Researcher: The binder covers a face of the target built mostly of β-strands, where arginines lie among hydrophobic side chains. The target is a DUF1579 domain-containing protein from Myxococcia, possibly a single domain of it.

Target sequence: MCLTLSGTLNWNDGQQRTFDQIIFSAQGQPVRTRASLMDCYPEEIVDRISFDYKWEENGPTYTVQLRRNGGEFSGSSHTSAGPTNEDIRCRLYRRTDQEILLLGRWIDGKDHFEWRAIIAID

Starting minibinder, 69 residues: MTEAEAVERLREIVRRYLEQVGKEEATSEDLFRAIAYYGLDEPNEVFNALQDLVWDYVESGEPFPLRPQ

Backbone model:
């Protein structure tokens, strides 16, 4: 049974979306329990981040996949139609014992955004 | 808010973080940690401005000015 985590996405243009499943991976495997994520240093052990979101209710689902690259995570998104060519980066912080915060940049063509995600743990 | 107001607010937040961890100067990581731990107390509009500044300083490589010029 995978760990089920929910959260909110916010971009600095005022847009907000929610997701009901984000997957953190460590040593190449999805983390399965709160304890194995939060009782360690998630900033150090997480090597991949994946989540889905919708921009429009009736539109495609975007899957974001980020891999650790030094002190941050980077990657892109895709839909069933293929890659989006977005450049998505973030850093991961355990803000509290019950909250993870992602702080990042999101480049969509010529448009540059700041973004964040607040993930509630349990 | 103006850029100058955002810089001063970021300075206050970074000083709070540095005092808590016992440091006198901020690295790029300290800027991110400062807004991560203390910036969410601000309204979303203010946090957006703070985050934009942190990314700008980190990407430019310019040292963060803890004191007004």
């Amino acid at each position: 049974m995978c760990l089920t985590l929910s959260g909110t996405l916010n971009w600095n243009d005022g847009q907000q979306r929610t997701f009901d499943q984000i997957i953190f991976s460590a040593q190449g495997q999805p983390v399965r329990t709160r304890a194995s994520l939060m009782d360690c240093y998630p900033e150090e052990i997480v090597d991949r981040i994946s989540f889905d979101y919708k921009w429009e209710e009736n539109g495609p689902t975007y899957t974001v996949q980020l891999r650790r690259n030094g002190g941050e995570f980077s990657g892109s998104s895709h839909t069933s139609a293929g890659p989006t060519n977005e450049d998505i980066r973030c850093r991961l912080y355990r803000r509290t014992d019950q909250e993870i915060l992602l702080l990042g940049r999101w480049i969509d063509g010529k448009d540059h955004f700041e973004w964040r995600a607040i993930i509630a743990i349990d | 808010m103006t850029e100058a107001e955002a810089v001063e607010r970021l300075r206050e937040i970074v000083r709070r973080y540095l005092e808590q961890v016992g440091k006198e100067e901020a690295t790029s990581e300290d800027l991110f940690r400062a807004i991560a731990y203390y910036g969410l107390d601000e309204p979303n509009e203010v946090f957006n401005a703070l985050q934009d500044l942190v990314w700008d300083y980190v990407e430019s490589g310019e040292p963060f000015p803890l004191r007004p010029q």

Modeller: The binder meets that face with its second and third helices. All structures and outcomes here are computed, and none is confirmed by experiment. Each variant is compared with the current lead, initially the starting design.

Researcher: In helix 3, binder W55 rests against target G104, R105 and E114. What does W55->K do?

Modeller: It is predicted to impair binding. Lysine reaches only target E114, and binder D56 loses its salt bridge to target R105. A thin, positive chain probably replaces a broad ring poorly beside an arginine.

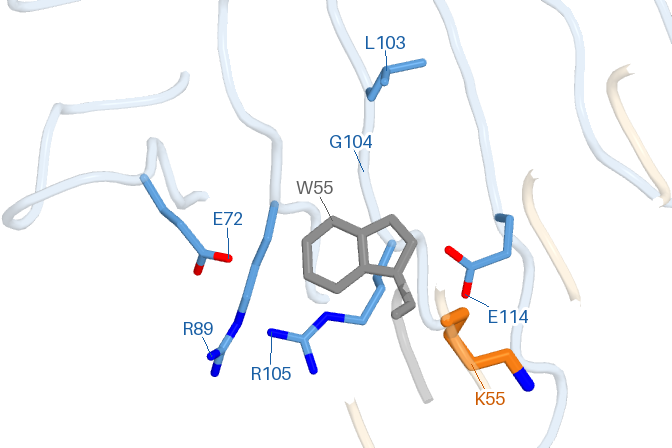
W55->K near target G104, R105 and E114, with the old side chain gray, the new one orange and target residues blue. Each close-up shows one of several predicted models, with close polar atoms joined by dashes; only those that persist from model to model count as bonds in the text.

Researcher: Binder E29, in helix 2, forms a salt bridge with target R91 and both hydrogen-bonds to and leans on target Y93. What about E29->K?

Modeller: This is a far poorer predicted binder. Its placement is too uncertain to read contacts from, though a positive charge beside target R91 is plausibly unwelcome.

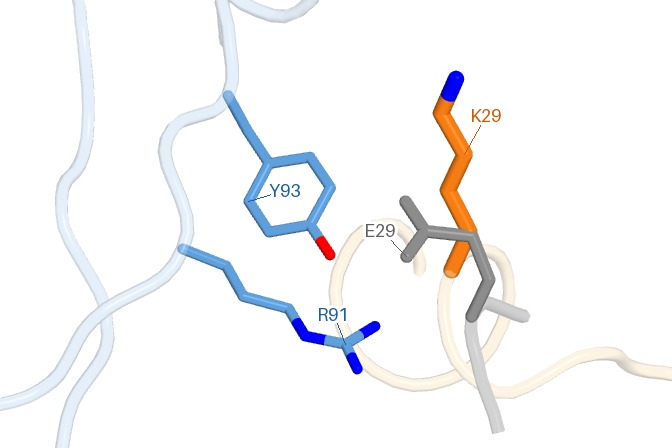
E29->K with target R91 and Y93.

Researcher: Binder N44, in helix 3, hydrogen-bonds to target R116. Does N44->T matter?

Modeller: Predicted binding is essentially unchanged. Threonine only grazes that arginine, suggesting the hydrogen bond contributes little.

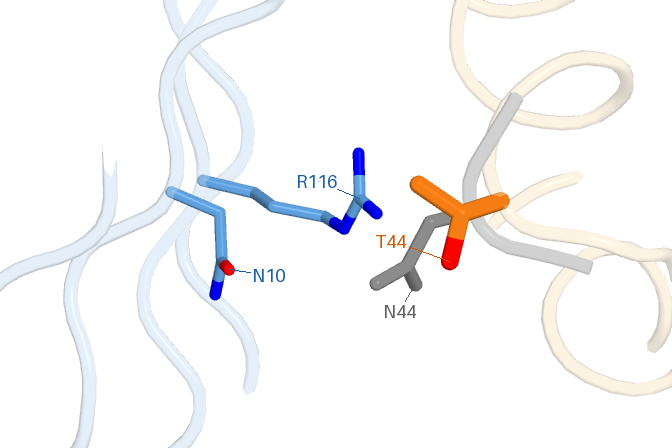
N44->T with target N10 and R116.

Researcher: Binder F47, also in helix 3, lies against target L103 and R116. How does F47->R fare?

Modeller: It is predicted to diminish binding sharply. The arginine leaves target L103 and puts its charge near target R116. Lost hydrophobic contact and repulsion probably both count, despite a new salt bridge from binder D41 to target R95.

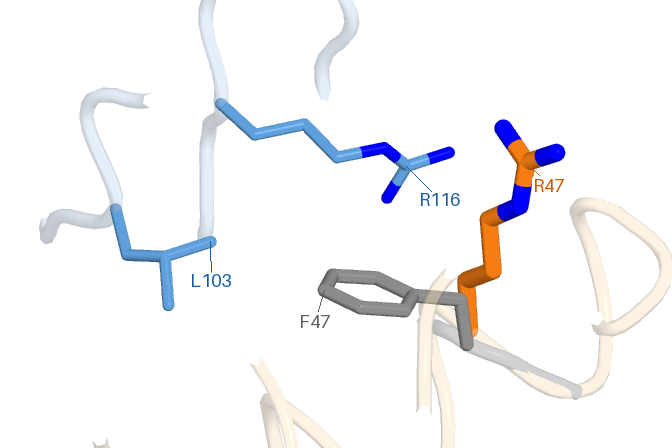
F47->R with target L103 and R116.

Researcher: From helix 2, binder I35 also touches target L103. And I35->F?

Modeller: That makes a poorer predicted binder. The ring still meets target L103, but binder F47 no longer does, and binder E59 loses its salt bridge to target R89. The extra bulk may crowd its neighbours out of position.

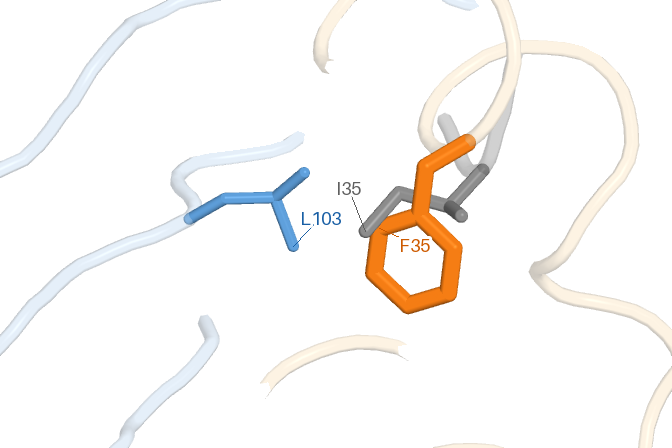
I35->F with target L103.

Researcher: Binder F32, in helix 2, covers target R91 and Y93. What happens with F32->G?

Modeller: The substitution is predicted to impair binding. Glycine scarcely reaches target Y93 and L103, and binder E29 loses hold of that tyrosine. Small contacts appear elsewhere but apparently cannot replace the ring. Glycine may also loosen the helix.

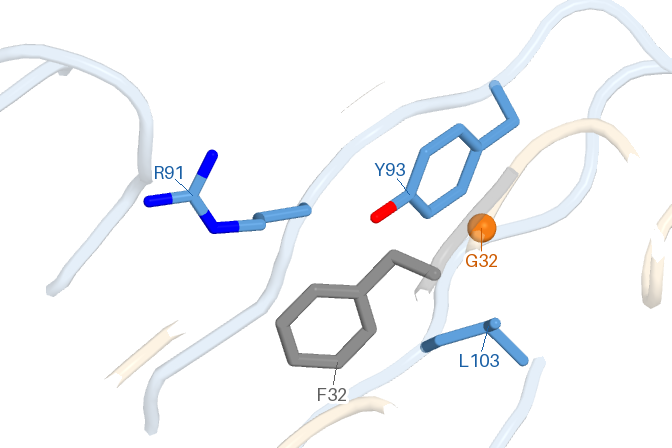
F32->G with target R91, Y93 and L103.

Researcher: Binder N48, in helix 3, touches target loop residue N12 and hydrogen-bonds to target R116. What of N48->Q?

Modeller: It is predicted to diminish binding. Glutamine keeps both contacts, so the local picture doesn't explain the result. Further along, binder Q51 loses a hydrogen bond and binder D56 and E59 each lose a salt bridge, perhaps because the helix shifts.

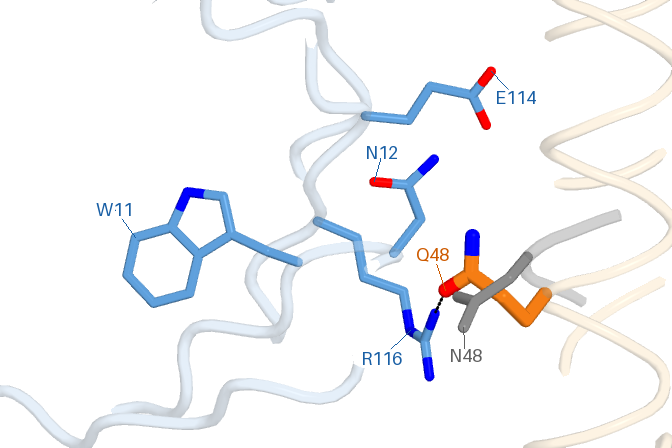
N48->Q with target W11, N12, E114 and R116.

Researcher: And N48->S, replacing the same asparagine between target N12 and R116?

Modeller: The serine variant is a poorer predicted binder. It keeps the hydrogen bond to target R116 but falls short of target N12, so covering less surface may be the cost.

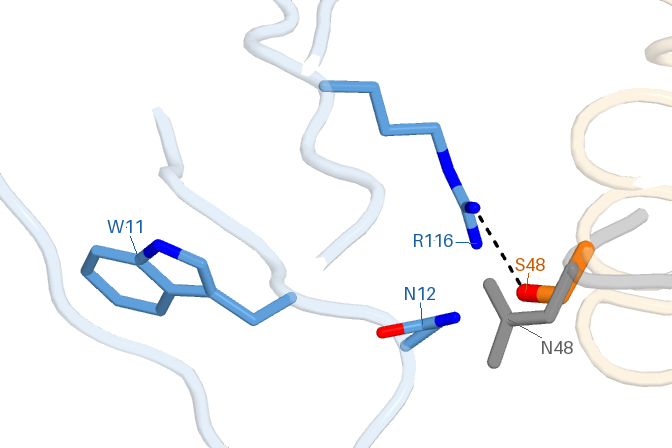
N48->S with target W11, N12 and R116.

Researcher: Back at binder E29, the partner of target R91 and Y93, what does E29->Y give?

Modeller: It is predicted to impair binding severely. No reliable arrangement emerges, so I can only infer that a large, uncharged ring suits this spot badly.

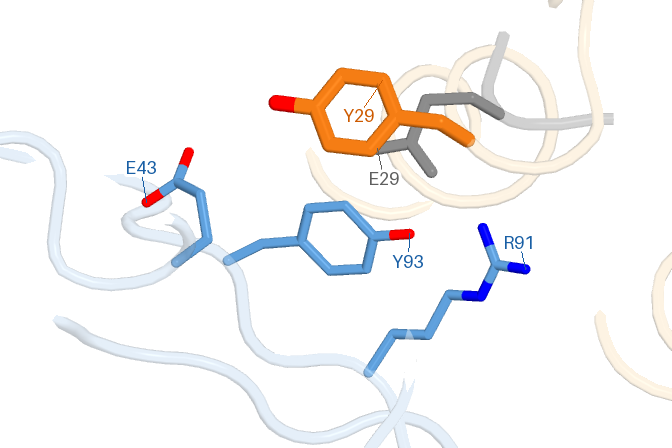
E29->Y with target E43, R91 and Y93.

Researcher: Binder E59, in helix 3, makes salt bridges with target R89 and R105. How about E59->Y?

Modeller: Predicted binding stays about level. Tyrosine lies along target R105, while both salt bridges disappear, as does the one from binder D56. Either those charge pairs add little or the ring compensates.

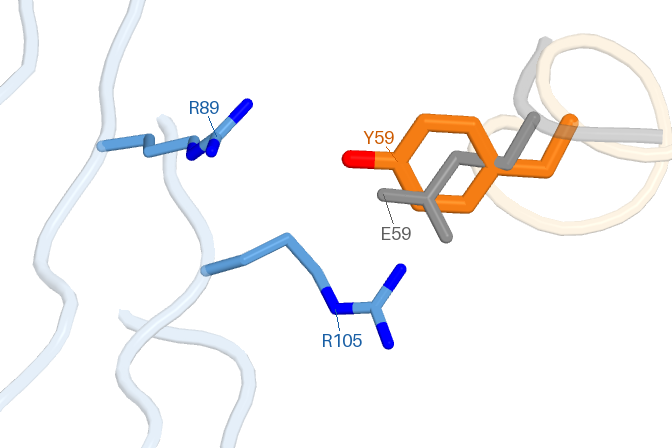
E59->Y with target R89 and R105.

Researcher: What about E29->D, shortening the binder acid that contacts target R91 and Y93?

Modeller: This is predicted to improve binding, and it becomes the current lead. Aspartate keeps the hydrogen bond to target Y93 but gives up the salt bridge. Binder S28 now hydrogen-bonds to target R91, and binder F32 and Q51 reach target L103. The shorter acid may let the helices settle more snugly.

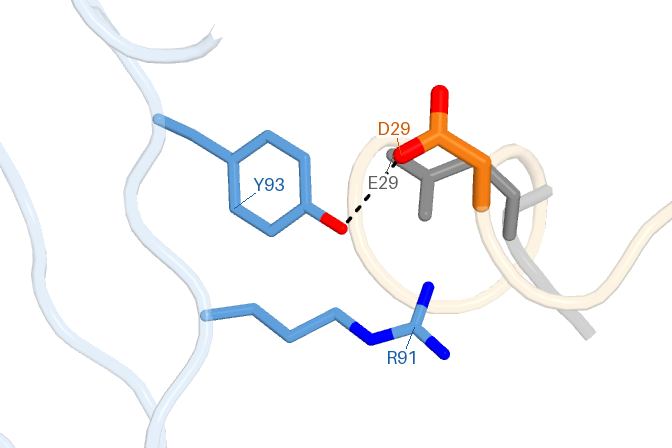
E29->D with target R91 and Y93.

Researcher: In that lead, binder F47 still sits against target L103 and R116. What does F47->E do?

Modeller: It yields a much poorer predicted binder. Glutamate gains a salt bridge with target R116, but both it and binder W55 lose target L103. Since either charge fares badly here, hydrophobic cover of that leucine is probably what matters.

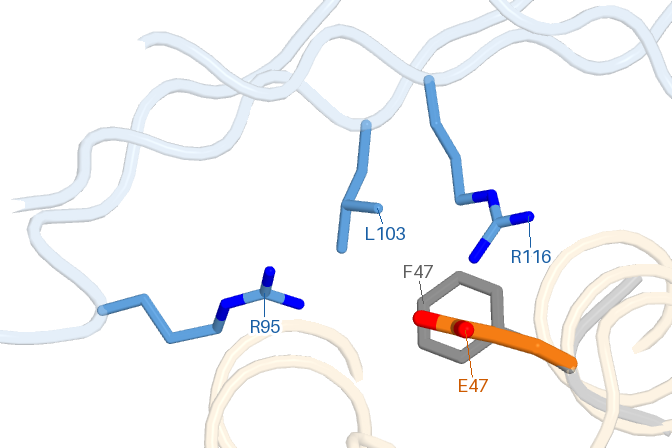
F47->E with target R95, L103 and R116.

Researcher: Binder N48 still touches target N12 and hydrogen-bonds to target R116. And N48->D?

Modeller: There is no appreciable change in predicted binding. Aspartate keeps target N12 and forms a salt bridge with target R116. Its shape resembles asparagine's, and the charge seems to add little.

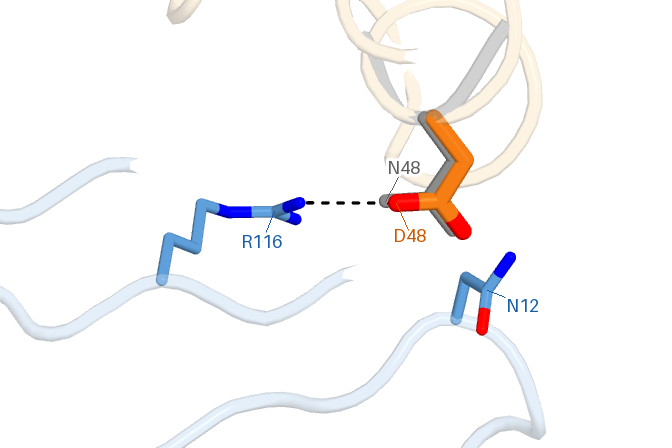
N48->D with target N12 and R116.

Researcher: Binder D52, in helix 3, now has a salt bridge with target R105 and sits against the like-charged target E114. What follows from D52->K?

Modeller: It is predicted to boost binding, so the current lead now carries D29 and K52. Lysine touches target E114 without forming a salt bridge, and binder W55 gains a hydrogen bond to the backbone of target G104. Relief of acid-to-acid repulsion likely outweighs the lost pairing with the arginine.

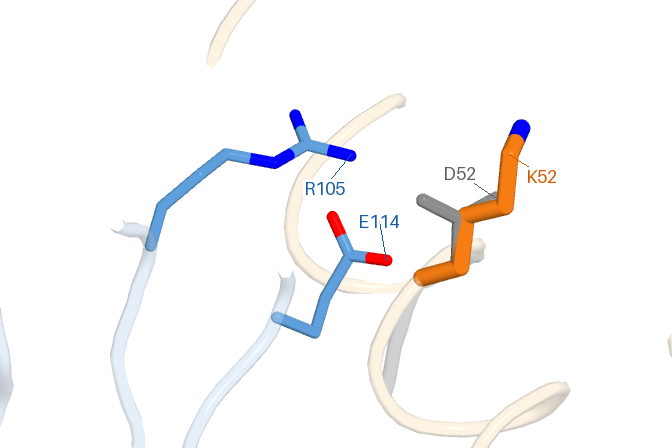
D52->K with target R105 and E114.

Researcher: Binder D29 hydrogen-bonds to target Y93. How does D29->W turn out?

Modeller: It is predicted to diminish binding greatly. Tryptophan rests on target Y93 and bonds to it through the binder backbone, but binder R33 loses its salt bridge to target E43, and binder W55 comes away from target L103. Taken with lysine and tyrosine, this suggests the position needs a compact acid.

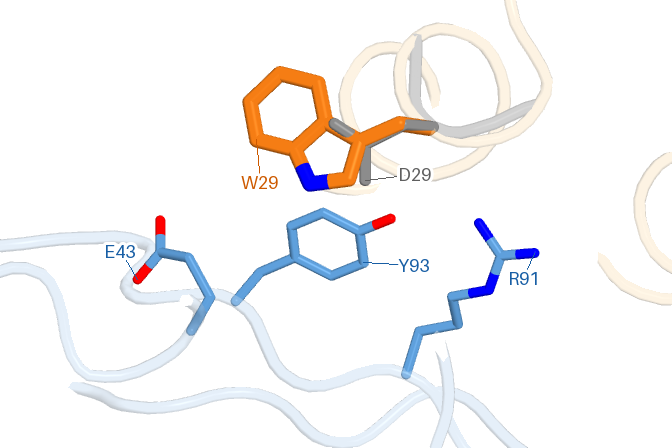
D29->W with target E43, R91 and Y93.

Researcher: What about N48->F, at the binder asparagine that contacts target N12 and R116?

Modeller: This variant is a better predicted binder, and F48 joins D29 and K52 in the current lead. The ring spreads across target N10, W11, N12, E114, W115 and R116, and binder D29 gains a salt bridge with target R91. Broad coverage, which the smaller polar residues lacked, probably more than repays the lost hydrogen bond.

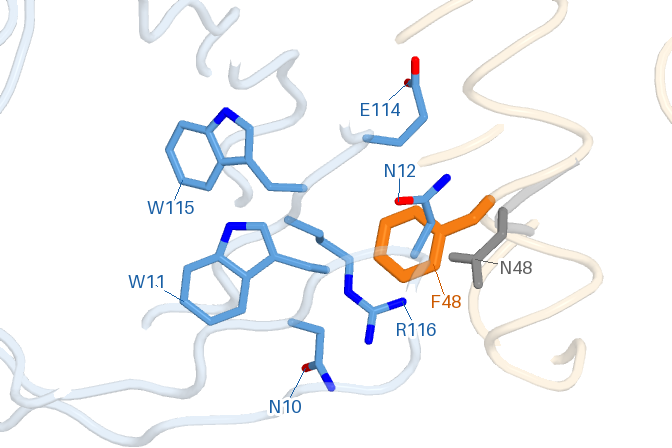
N48->F with target N10, W11, N12, E114, W115 and R116.

Researcher: Binder K52 touches target E114, and its backbone hydrogen-bonds to target R105. What does K52->N change?

Modeller: Predicted binding is much the same, so lysine stays. Asparagine keeps both contacts and adds a hydrogen bond to target R105. A neutral residue serving equally well suggests that the earlier gain came from removing the negative charge.

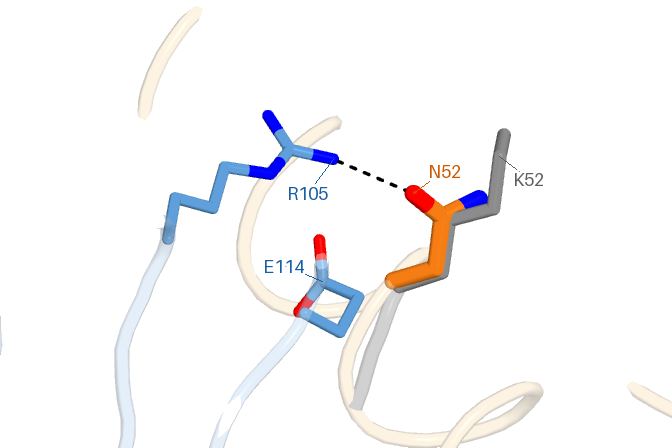
K52->N with target R105 and E114.

Researcher: Which design is best overall?

Modeller: The one carrying E29->D, D52->K and N48->F. It is a far better predicted binder than the start, and its interface is modelled with confidence.

Final sequence: MTEAEAVERLREIVRRYLEQVGKEEATSDDLFRAIAYYGLDEPNEVFFALQKLVWDYVESGEPFPLRPQ

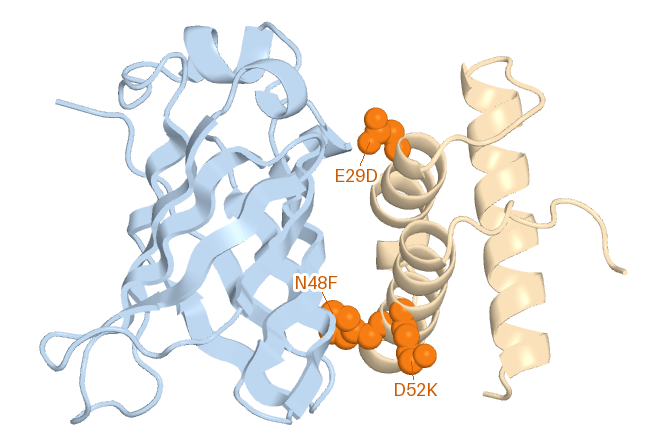
The whole final complex, with the target pale blue, the binder pale orange and side chains that differ from the start as orange spheres.

Researcher: So what does this target want from a binder?

Modeller: The predictions favor hydrophobic cover of target L103 by binder F32, I35, F47 and W55, with those rings also lying along target R91, R116 and R105. They favor another aromatic ring at binder position 48, reaching from target N12 to R116. Binder position 29 does best with a short acid facing target R91 and Y93, and position 52 with lysine or asparagine beside target E114. Binder positions 44 and 59 tolerate the substitutions tried. Binder L40 and Q51 also make several contacts, but their importance is untested.

The predictions argue against lysine or large rings at binder position 29, phenylalanine at 35, a charge at 47, aspartate at 52, and removing the rings at 32 or 55. Although this surface is rich in arginine, they favor covering it closely over simply adding acids to pair with it.